# Mutations at the interface of an antibody Fv with a biotin carboxyl carrier protein

## The starting interface

The starting design was an antibody Fv set against several strands and adjoining loops of its target, the biotin carboxyl carrier protein subunit of a bacterial acetyl-CoA carboxylase. All structures and binding changes came from computational prediction, without laboratory measurement.

Target sequence: MLSPMPGKIITVLVKSGDVVKKGDTLLIMEAMKMEHAIKASKDGKVIKVFFEEGEQIEGGIELVEMEN

Starting Fv: VH: QVQLQQSGAELVKPGASVKLSCKASGYTFTDYYMNWVRQRPEQGLEWIGWIDPEDGDTQYNEKFKGKATLTTDTSSSTAYMQLSRLTSEDSAVYFCARSELFSQLDYWGQGTLVTVSA VL: DIVMTQSPATLSVTPGDRVSLSCRASQSIDVKLHWYQQKSHESPRLLIKYAKKLESGIPSRFSGSGSGSDFTLSINSVEPEDVGVYYCQNHHNGRLTFGAGTKLELK

The two are predicted to dock like this:
Amino acid sequence: MLSPMPGKIITVLVKSGDVVKKGDTLLIMEAMKMEHAIKASKDGKVIKVFFEEGEQIEGGIELVEMEN
Amino acid sequence: QVQLQQSGAELVKPGASVKLSCKASGYTFTDYYMNWVRQRPEQGLEWIGWIDPEDGDTQYNEKFKGKATLTTDTSSSTAYMQLSRLTSEDSAVYFCARSELFSQLDYWGQGTLVTVSA
Amino acid sequence: DIVMTQSPATLSVTPGDRVSLSCRASQSIDVKLHWYQQKSHESPRLLIKYAKKLESGIPSRFSGSGSGSDFTLSINSVEPEDVGVYYCQNHHNGRLTFGAGTKLELK
């Protein structure tokens, strides 16, 4: 799961080991005075979340690693 | 350590205006929106509006357009709300509350009681 | 505009009870739902942000769940100090809306 743009992590709603469904919101980020929900692209298990609430991130960086 | 200190109670006559203040400390004032919330006696919470201290941008609940005007003074880390043409229906406690953008209200002031009485 | 409906309006409980408070939005708000507690003569206090994220310093007996339009605040063992009014609040298109509140009281 990649960030769509540079921004700030507002909240993280999942952790390593969580099982998610396609469309579930994994985290919220802010960019350009807007909130963006980062959603699961498939069903699966969360392997790793790379950032915490409050961190600045660049566009195109991996936010969440999913199991195949 | 985040603190929002609101101005004291107001007793005013119908038709008057009042300007309430909310002084922020313990954080960078311009990094967060300041919101105002009304609570009339034995009633719930009503969002009035927010202001972004960084650029002065505002958003109002339609119910309060023409009634409330939000401003800030960044040099003193203070937000203001002016209420105009007061009637008895404006008698309430008014809270200021901080948010990151327009999301949750994580810190609240102690409230300012406004009483409109002839 | 989003309409927030909280139920029940009043909930009478005994200490130790497990309770659930409902908040329903008139349309999907994803996870953009927050919960507050207001005790008598106090300012509201943020309990839960983004449906399920417990705010720092809030006792672990509080939890939140839901997404879309149906949300629940749960207290797994009510304490006497939990008496007060509980509000849900959404944000949508830069605007904030509160529910009417659920009053939690002791029997």
């Amino acid at each position: 799961m990649l960030s769509p743009m540079p921004g700030k992590i507002i909240t993280v709603l999942v952790k390593s080991g969580d099982v998610v469904k396609k469309g579930d919101t994994l985290l919220i980020m802010e960019a350009m005075k807007m909130e963006h929900a980062i959603k699961a692209s498939k069903d699966g298990k969360v392997i790793k979340v790379f950032f915490e609430e409050g961190e600045q991130i660049e566009g195109g960086i991996e936010l969440v690693e999913m199991e195949n | 350590q985040v603190q929002l200190q609101q101005s004291g109670a107001e007793l005013v006559k119908p038709g008057a205006s009042v300007k309430l203040s909310c002084k922020a400390s313990g954080y960078t004032f311009t990094d967060y929106y300041m919101n105002w919330v009304r609570q009339r006696p034995e009633q719930g919470l009503e969002w009035i509006g927010w202001i972004d201290p960084e650029d002065g941008d505002t958003q109002y609940n339609e119910k309060f357009k023409g009634k409330a005007t939000l401003t800030t003074d960044t040099s003193s880390s203070t937000a203001y709300m002016q209420l105009s043409r007061l009637t008895s229906e404006d008698s309430a406690v008014y809270f200021c509350a901080r948010s990151e953008l327009f999301s949750q209200l994580d810190y609240w002031g102690q409230g300012t009681l406004v009483t409109v009485s002839a | 505009d989003i309409v927030m409906t909280q139920s029940p309006a009043t909930l009478s409980v005994t200490p130790g009870d497990r309770v659930s408070l409902s908040c329903r939005a008139s349309q999907s708000i994803d996870v953009k739902l927050h919960w507050y507690q207001q005790k008598s003569h106090e300012s509201p206090r943020l309990l839960i942000k983004y449906a399920k994220k417990l705010e720092s310093g809030i006792p672990s007996r509080f939890s939140g769940s839901g997404s879309g339009s149906d949300f629940t605040l749960s207290i797994n063992s009510v304490e006497p100090e939990d008496v007060g009014v509980y509000y849900c609040q959404n944000h949508h298109n830069g605007r904030l809306t509160f529910g009417a509140g659920t009053k939690l009281e002791l029997k």

Heavy- and light-chain residues carry the prefixes H: and L: and are numbered sequentially along each chain; target residues have no prefix.

H:D52 and H:D55 formed salt bridges with K33, H:E100 paired with K8 and touched I10, and H:L101 lay against K33 and M34. L:Y50 covered I10, T11 and I28 and, like L:H91, hydrogen-bonded to E35. L:V31 rested on L13 and T25, while L:K52 and L:K53 bonded to the backbone of L13 and V12, respectively. Further salt bridges joined L:D30 to K39 and L:K49 to E53.

## CDR-H3 beside E35

By the model's reckoning, the H:F102→Y variant was a stronger binder than the starting design. The phenylalanine had only grazed K33, whereas the tyrosine lay against E35 and hydrogen-bonded to its backbone. The added hydroxyl probably gave the ring a polar anchor. This variant became the current lead.

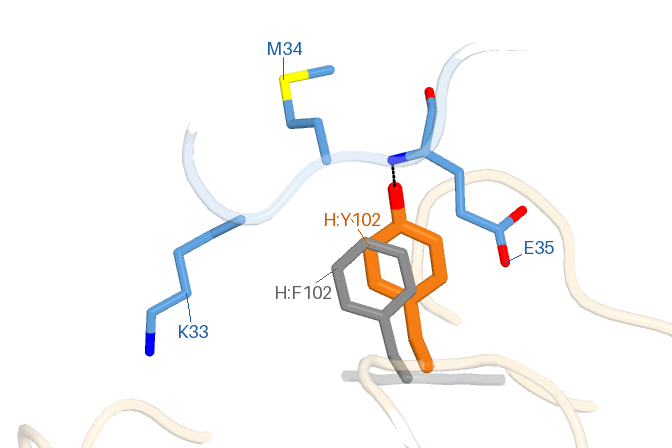
H:F102→Y near K33, M34 and E35, with the old side chain in gray, the new one in orange and target residues in blue. These views use one predicted model apiece and draw its polar contacts as dashes; the text counts only contacts that most of the models share.

## The CDR-L1 and CDR-H1 contacts

With the current lead as the baseline, L:V31→A lowered predicted affinity. Valine had reached both L13 and T25, but alanine retained only T25. Contacts shifted elsewhere too, with L:D30 losing its hydrogen bond to T25 and L:K32 gaining one to the E35 backbone. A methyl group was probably too short to reach the hydrophobic L13.

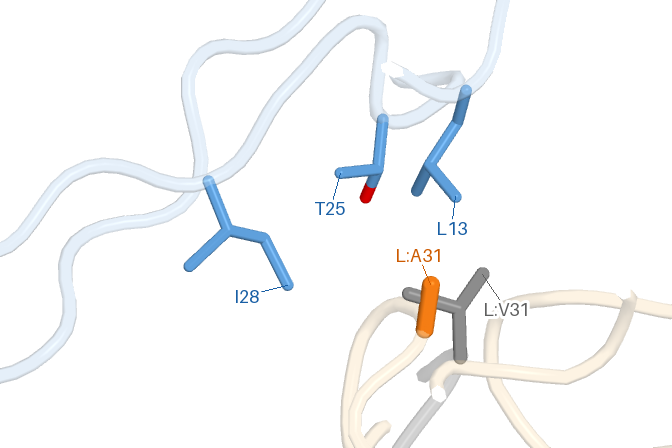
L:V31→A with L13, T25 and I28.

The computed outcome of L:V31→F for target engagement was a large loss. Despite its size, phenylalanine also kept T25 and lost L13. The site therefore appeared to need a compact, branched shape more than hydrophobic bulk.

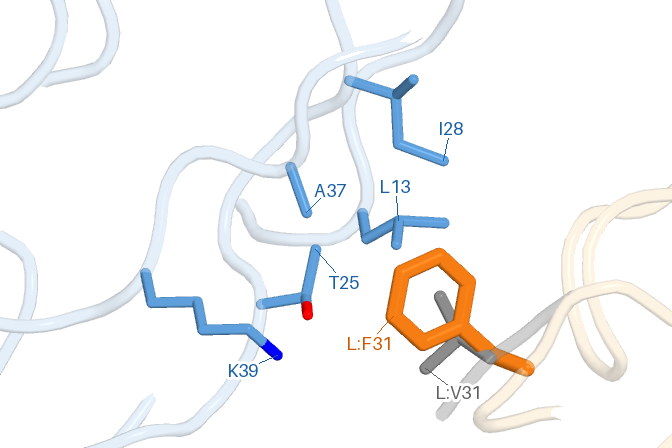
L:V31→F among L13, T25, I28, A37 and K39.

According to the prediction, the H:Y33→I variant bound worse than the current lead. This CDR-H1 tyrosine had only brushed K33, and isoleucine made no lasting contact. H:Y102, however, lost both its packing and its backbone bond at E35, suggesting that H:Y33 helped position CDR-H3.

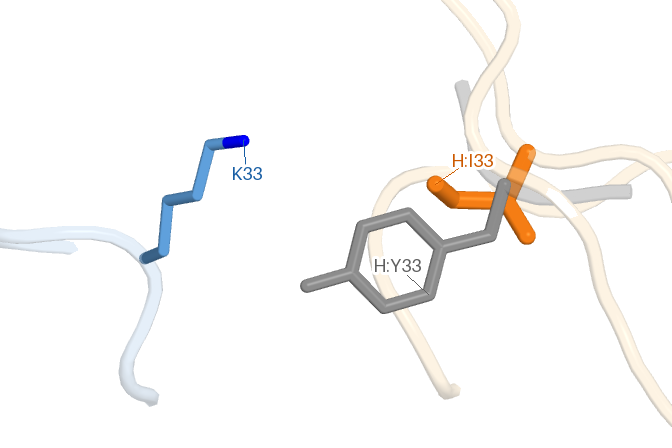
H:Y33→I beside K33.

In the model, the L:K32→F variant was about as good a binder as the current lead. Lysine had made marginal contact with E35, whereas the ring settled against the nonpolar I28 and A37. H:S103 gained a hydrogen bond to E35, while L:H91 stopped packing against it. These changes may have offset one another, and the mutation was not retained at this stage.

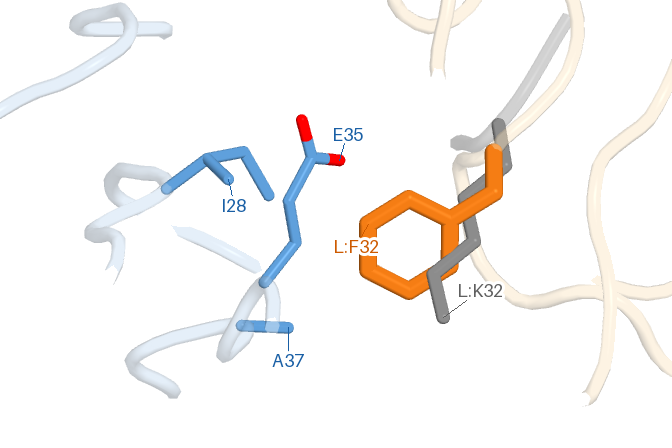
L:K32→F with I28, E35 and A37.

## The light-chain loops around L13

Relative to the current lead, combining L:V31→S, L:K52→L and L:H91→N sharply lowered predicted affinity. Serine lost L13, as the other replacements for valine had. Leucine gave up the lysine's backbone bond and scarcely reached L13, and asparagine lacked the histidine's contacts with E35. The H:E100 salt bridge and H:Y102 backbone bond also disappeared. No single mutation could be assigned the loss.

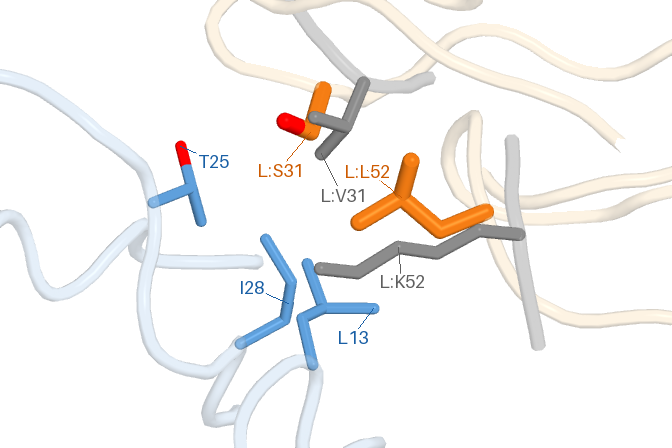
L:V31→S and L:K52→L near L13, T25 and I28.

The modelled outcome of L:K32→F, L:K53→I and L:G94→E together was improved engagement. The phenylalanine again met I28, and isoleucine exchanged a hydrogen bond to the V12 backbone for hydrophobic contact with L13. Position L:94 stayed clear of the target with either residue. H:Y102 additionally reached M34, and H:S103 bonded to E35. Because L:K32→F alone had been neutral, the gain presumably required at least one of the other mutations. All three were carried into the current lead.

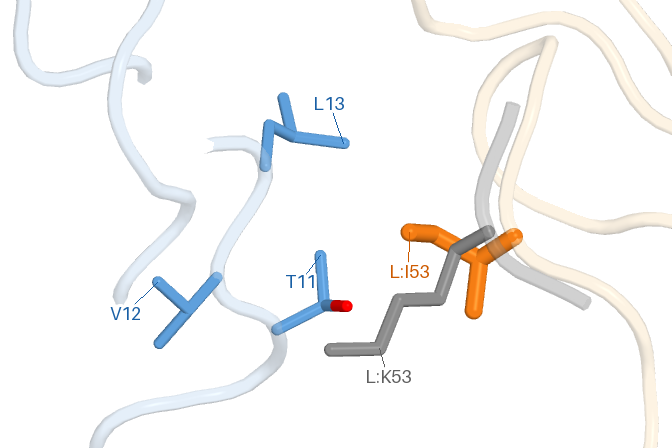
L:K53→I alongside T11, V12 and L13.

## The surface around I10, K33 and E35

The variant carrying H:D57→E, H:L101→Y and L:Y50→N was predicted to bind far worse than the current lead. Position H:57 lost its faint contact with K33. At H:101, leucine had by now spanned E30, K33 and M34; tyrosine added I10 and a hydrogen bond to E30 but left M34. Asparagine at L:50 bonded to T11 but abandoned I10 and E35, and H:Y102 lost its backbone bond. The new polar contacts apparently did not compensate, although the mutations' effects could not be separated.

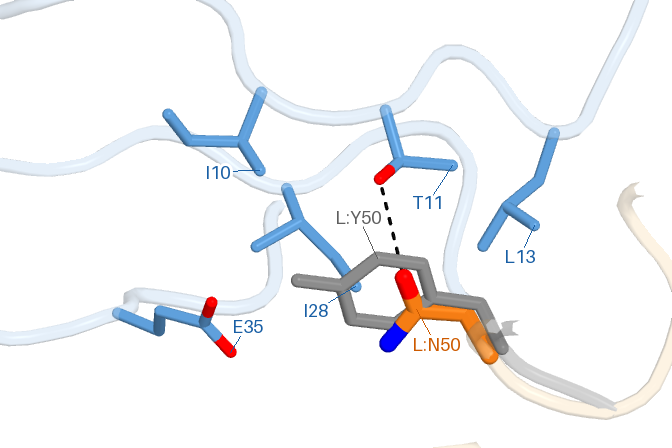
L:Y50→N with I10, T11, L13, I28 and E35.

By the model's estimate, H:D52→E, H:L101→G and L:Y50→V together gave a much weaker binder. No reliable placement on the target emerged, so new contacts could not be assessed. The mutations lengthened a salt-bridge partner of K33, removed the leucine side chain and shrank the tyrosine, any of which might have contributed.

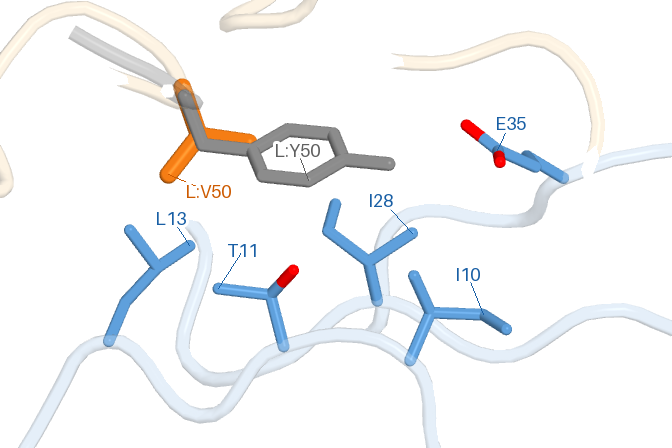
L:Y50→V shown with I10, T11, L13, I28 and E35.

Against the current lead, H:L101→W greatly reduced expected affinity. Tryptophan kept E30, reached I10 and hydrogen-bonded to E35, but left K33 and M34, and H:Y102 lost M34 as well. Like tyrosine earlier, the bulky ring seemed less suited than leucine to lying against the flexible methionine.

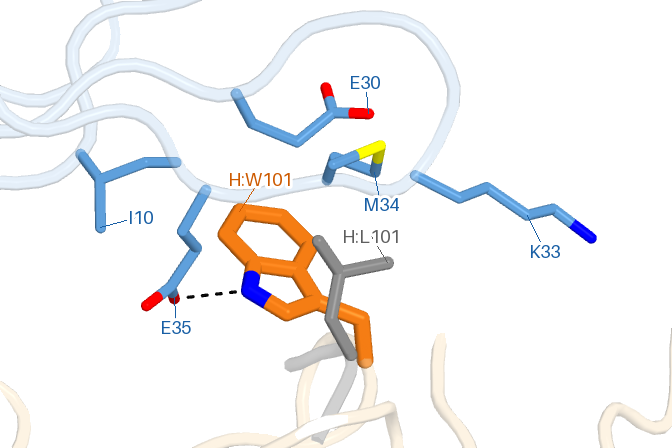
H:L101→W among I10, E30, K33, M34 and E35.

The predicted result of H:Y102→H was a loss of engagement. Histidine gave up M34, E35 and the backbone bond and merely grazed K33, much as the original phenylalanine had. Both rings probably lacked the reach of the tyrosine hydroxyl.

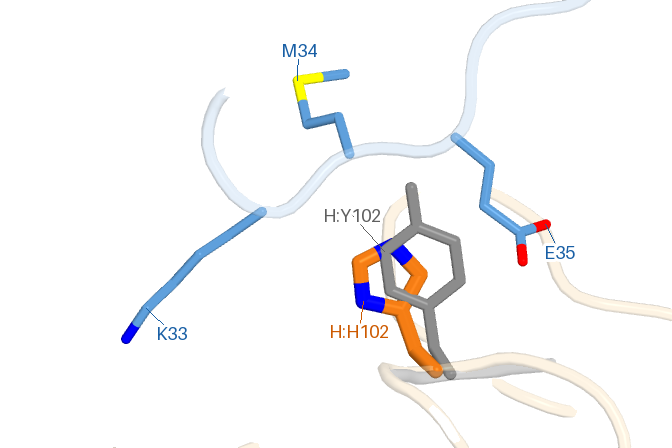
H:Y102→H near K33, M34 and E35.

According to the prediction, the L:Y50→R variant bound far worse than the current lead. Arginine formed a salt bridge with E35, hydrogen-bonded to T11 and kept I28, but no longer covered I10. A charge pair was apparently a poor substitute for a broad ring on this partly hydrophobic surface.

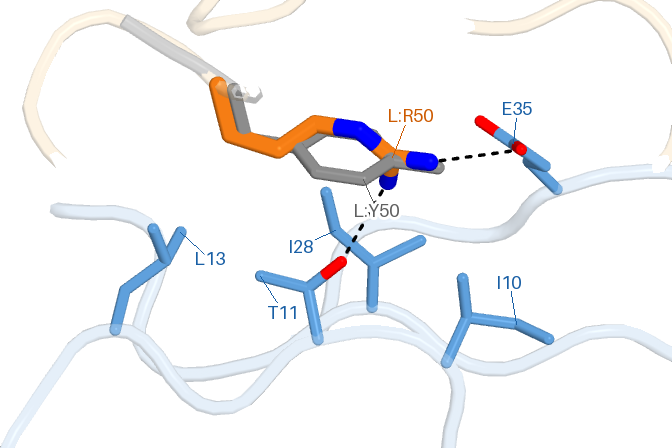
L:Y50→R with I10, T11, L13, I28 and E35.

The model rated the variant combining L:D30→I, L:Y50→P and L:K52→E a much weaker binder. Its position on the target was uncertain. The replaced side chains had supplied bonds to K39, T25, E35 and the L13 backbone, along with the central aromatic packing, but their individual importance could not be resolved here.

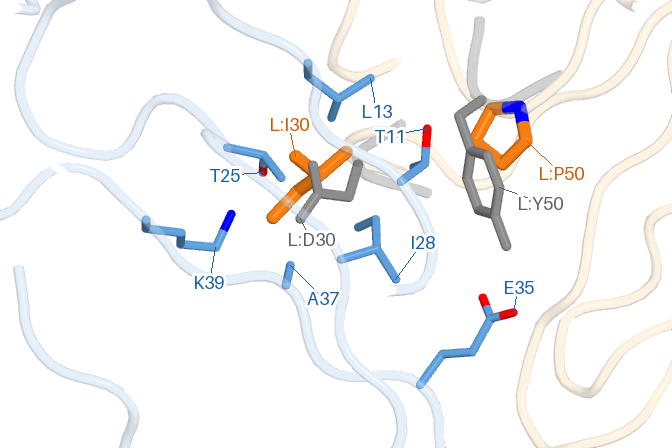
L:Y50→P and L:D30→I, with the variant superimposed on the earlier design's pose, near T11, L13, T25, I28, E35, A37 and K39.

## The CDR-H2 and CDR-L3 edges

With the current lead as the baseline, H:D57→Y left predicted affinity essentially unchanged. Aspartate had hardly reached K33, and tyrosine made no persistent contact, although H:E54 gained a salt bridge to that lysine. The position appeared peripheral, and the mutation was not kept.

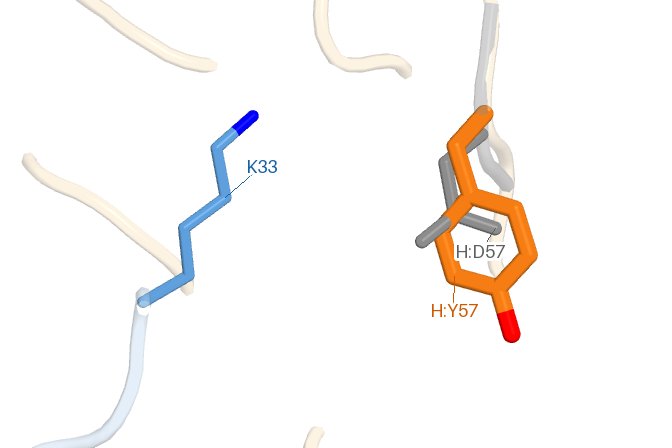
H:D57→Y beside K33.

The computed outcome of L:H91→E for target engagement was an improvement. Histidine had hydrogen-bonded to E35, whereas glutamate placed a like charge near it, which would ordinarily repel. L:F32 gained contact with E35, and H:S103 lost its bond there. These contacts did not readily explain the gain. The mutation was retained.

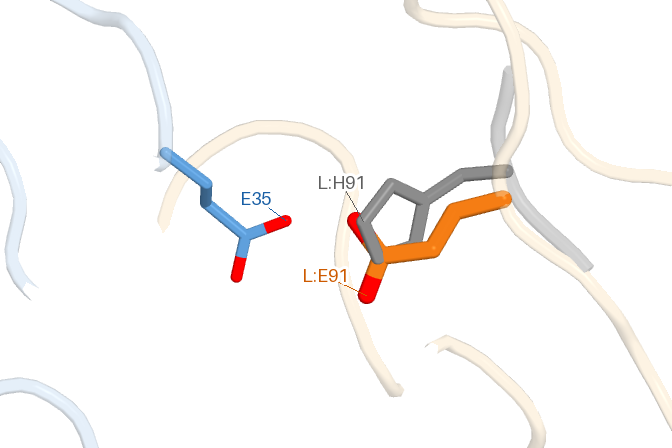
L:H91→E next to E35.

## The resulting interface

The best design carried H:F102→Y, L:K32→F, L:K53→I, L:H91→E and L:G94→E. It was predicted to bind far better than the starting design, with a confidently modelled interface.

Final Fv: VH: QVQLQQSGAELVKPGASVKLSCKASGYTFTDYYMNWVRQRPEQGLEWIGWIDPEDGDTQYNEKFKGKATLTTDTSSSTAYMQLSRLTSEDSAVYFCARSELYSQLDYWGQGTLVTVSA VL: DIVMTQSPATLSVTPGDRVSLSCRASQSIDVFLHWYQQKSHESPRLLIKYAKILESGIPSRFSGSGSGSDFTLSINSVEPEDVGVYYCQNEHNERLTFGAGTKLELK

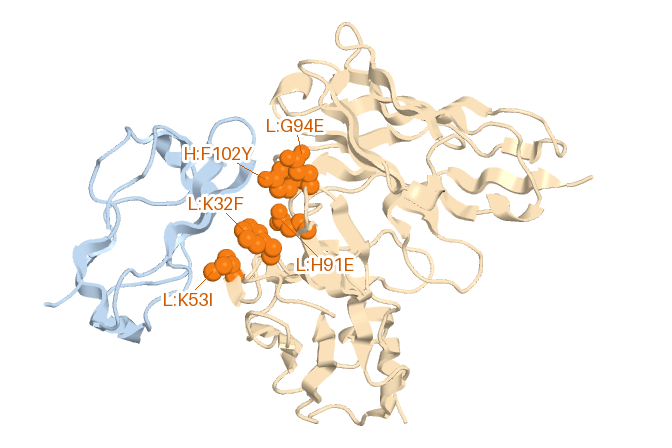
The final complex, with the target in pale blue, the Fv in pale orange and side chains differing from the start as orange spheres.

The predictions favored tyrosine at L:50 to cover I10, T11 and I28 while bonding to E35, and tyrosine at H:102 to reach the E35 backbone, apparently supported by H:Y33. They also favored medium-sized aliphatic side chains, with leucine at H:101 against M34 and valine at L:31 against L13. L:F32 and L:I53 added hydrophobic contacts, though their benefit appeared only in combination with L:E94, and glutamate was preferred at L:91 for unclear reasons.

Around this core, the favored designs kept acidic H:D52, H:D55, H:E100 and L:D30 opposite the target's lysines, L:K49 opposite E53, and L:K52 at the L13 backbone, although none was mutated alone. The predictions argued against shrinking or enlarging L:V31, placing bulky aromatics at H:101, or trading the ring of L:Y50 for a new polar contact.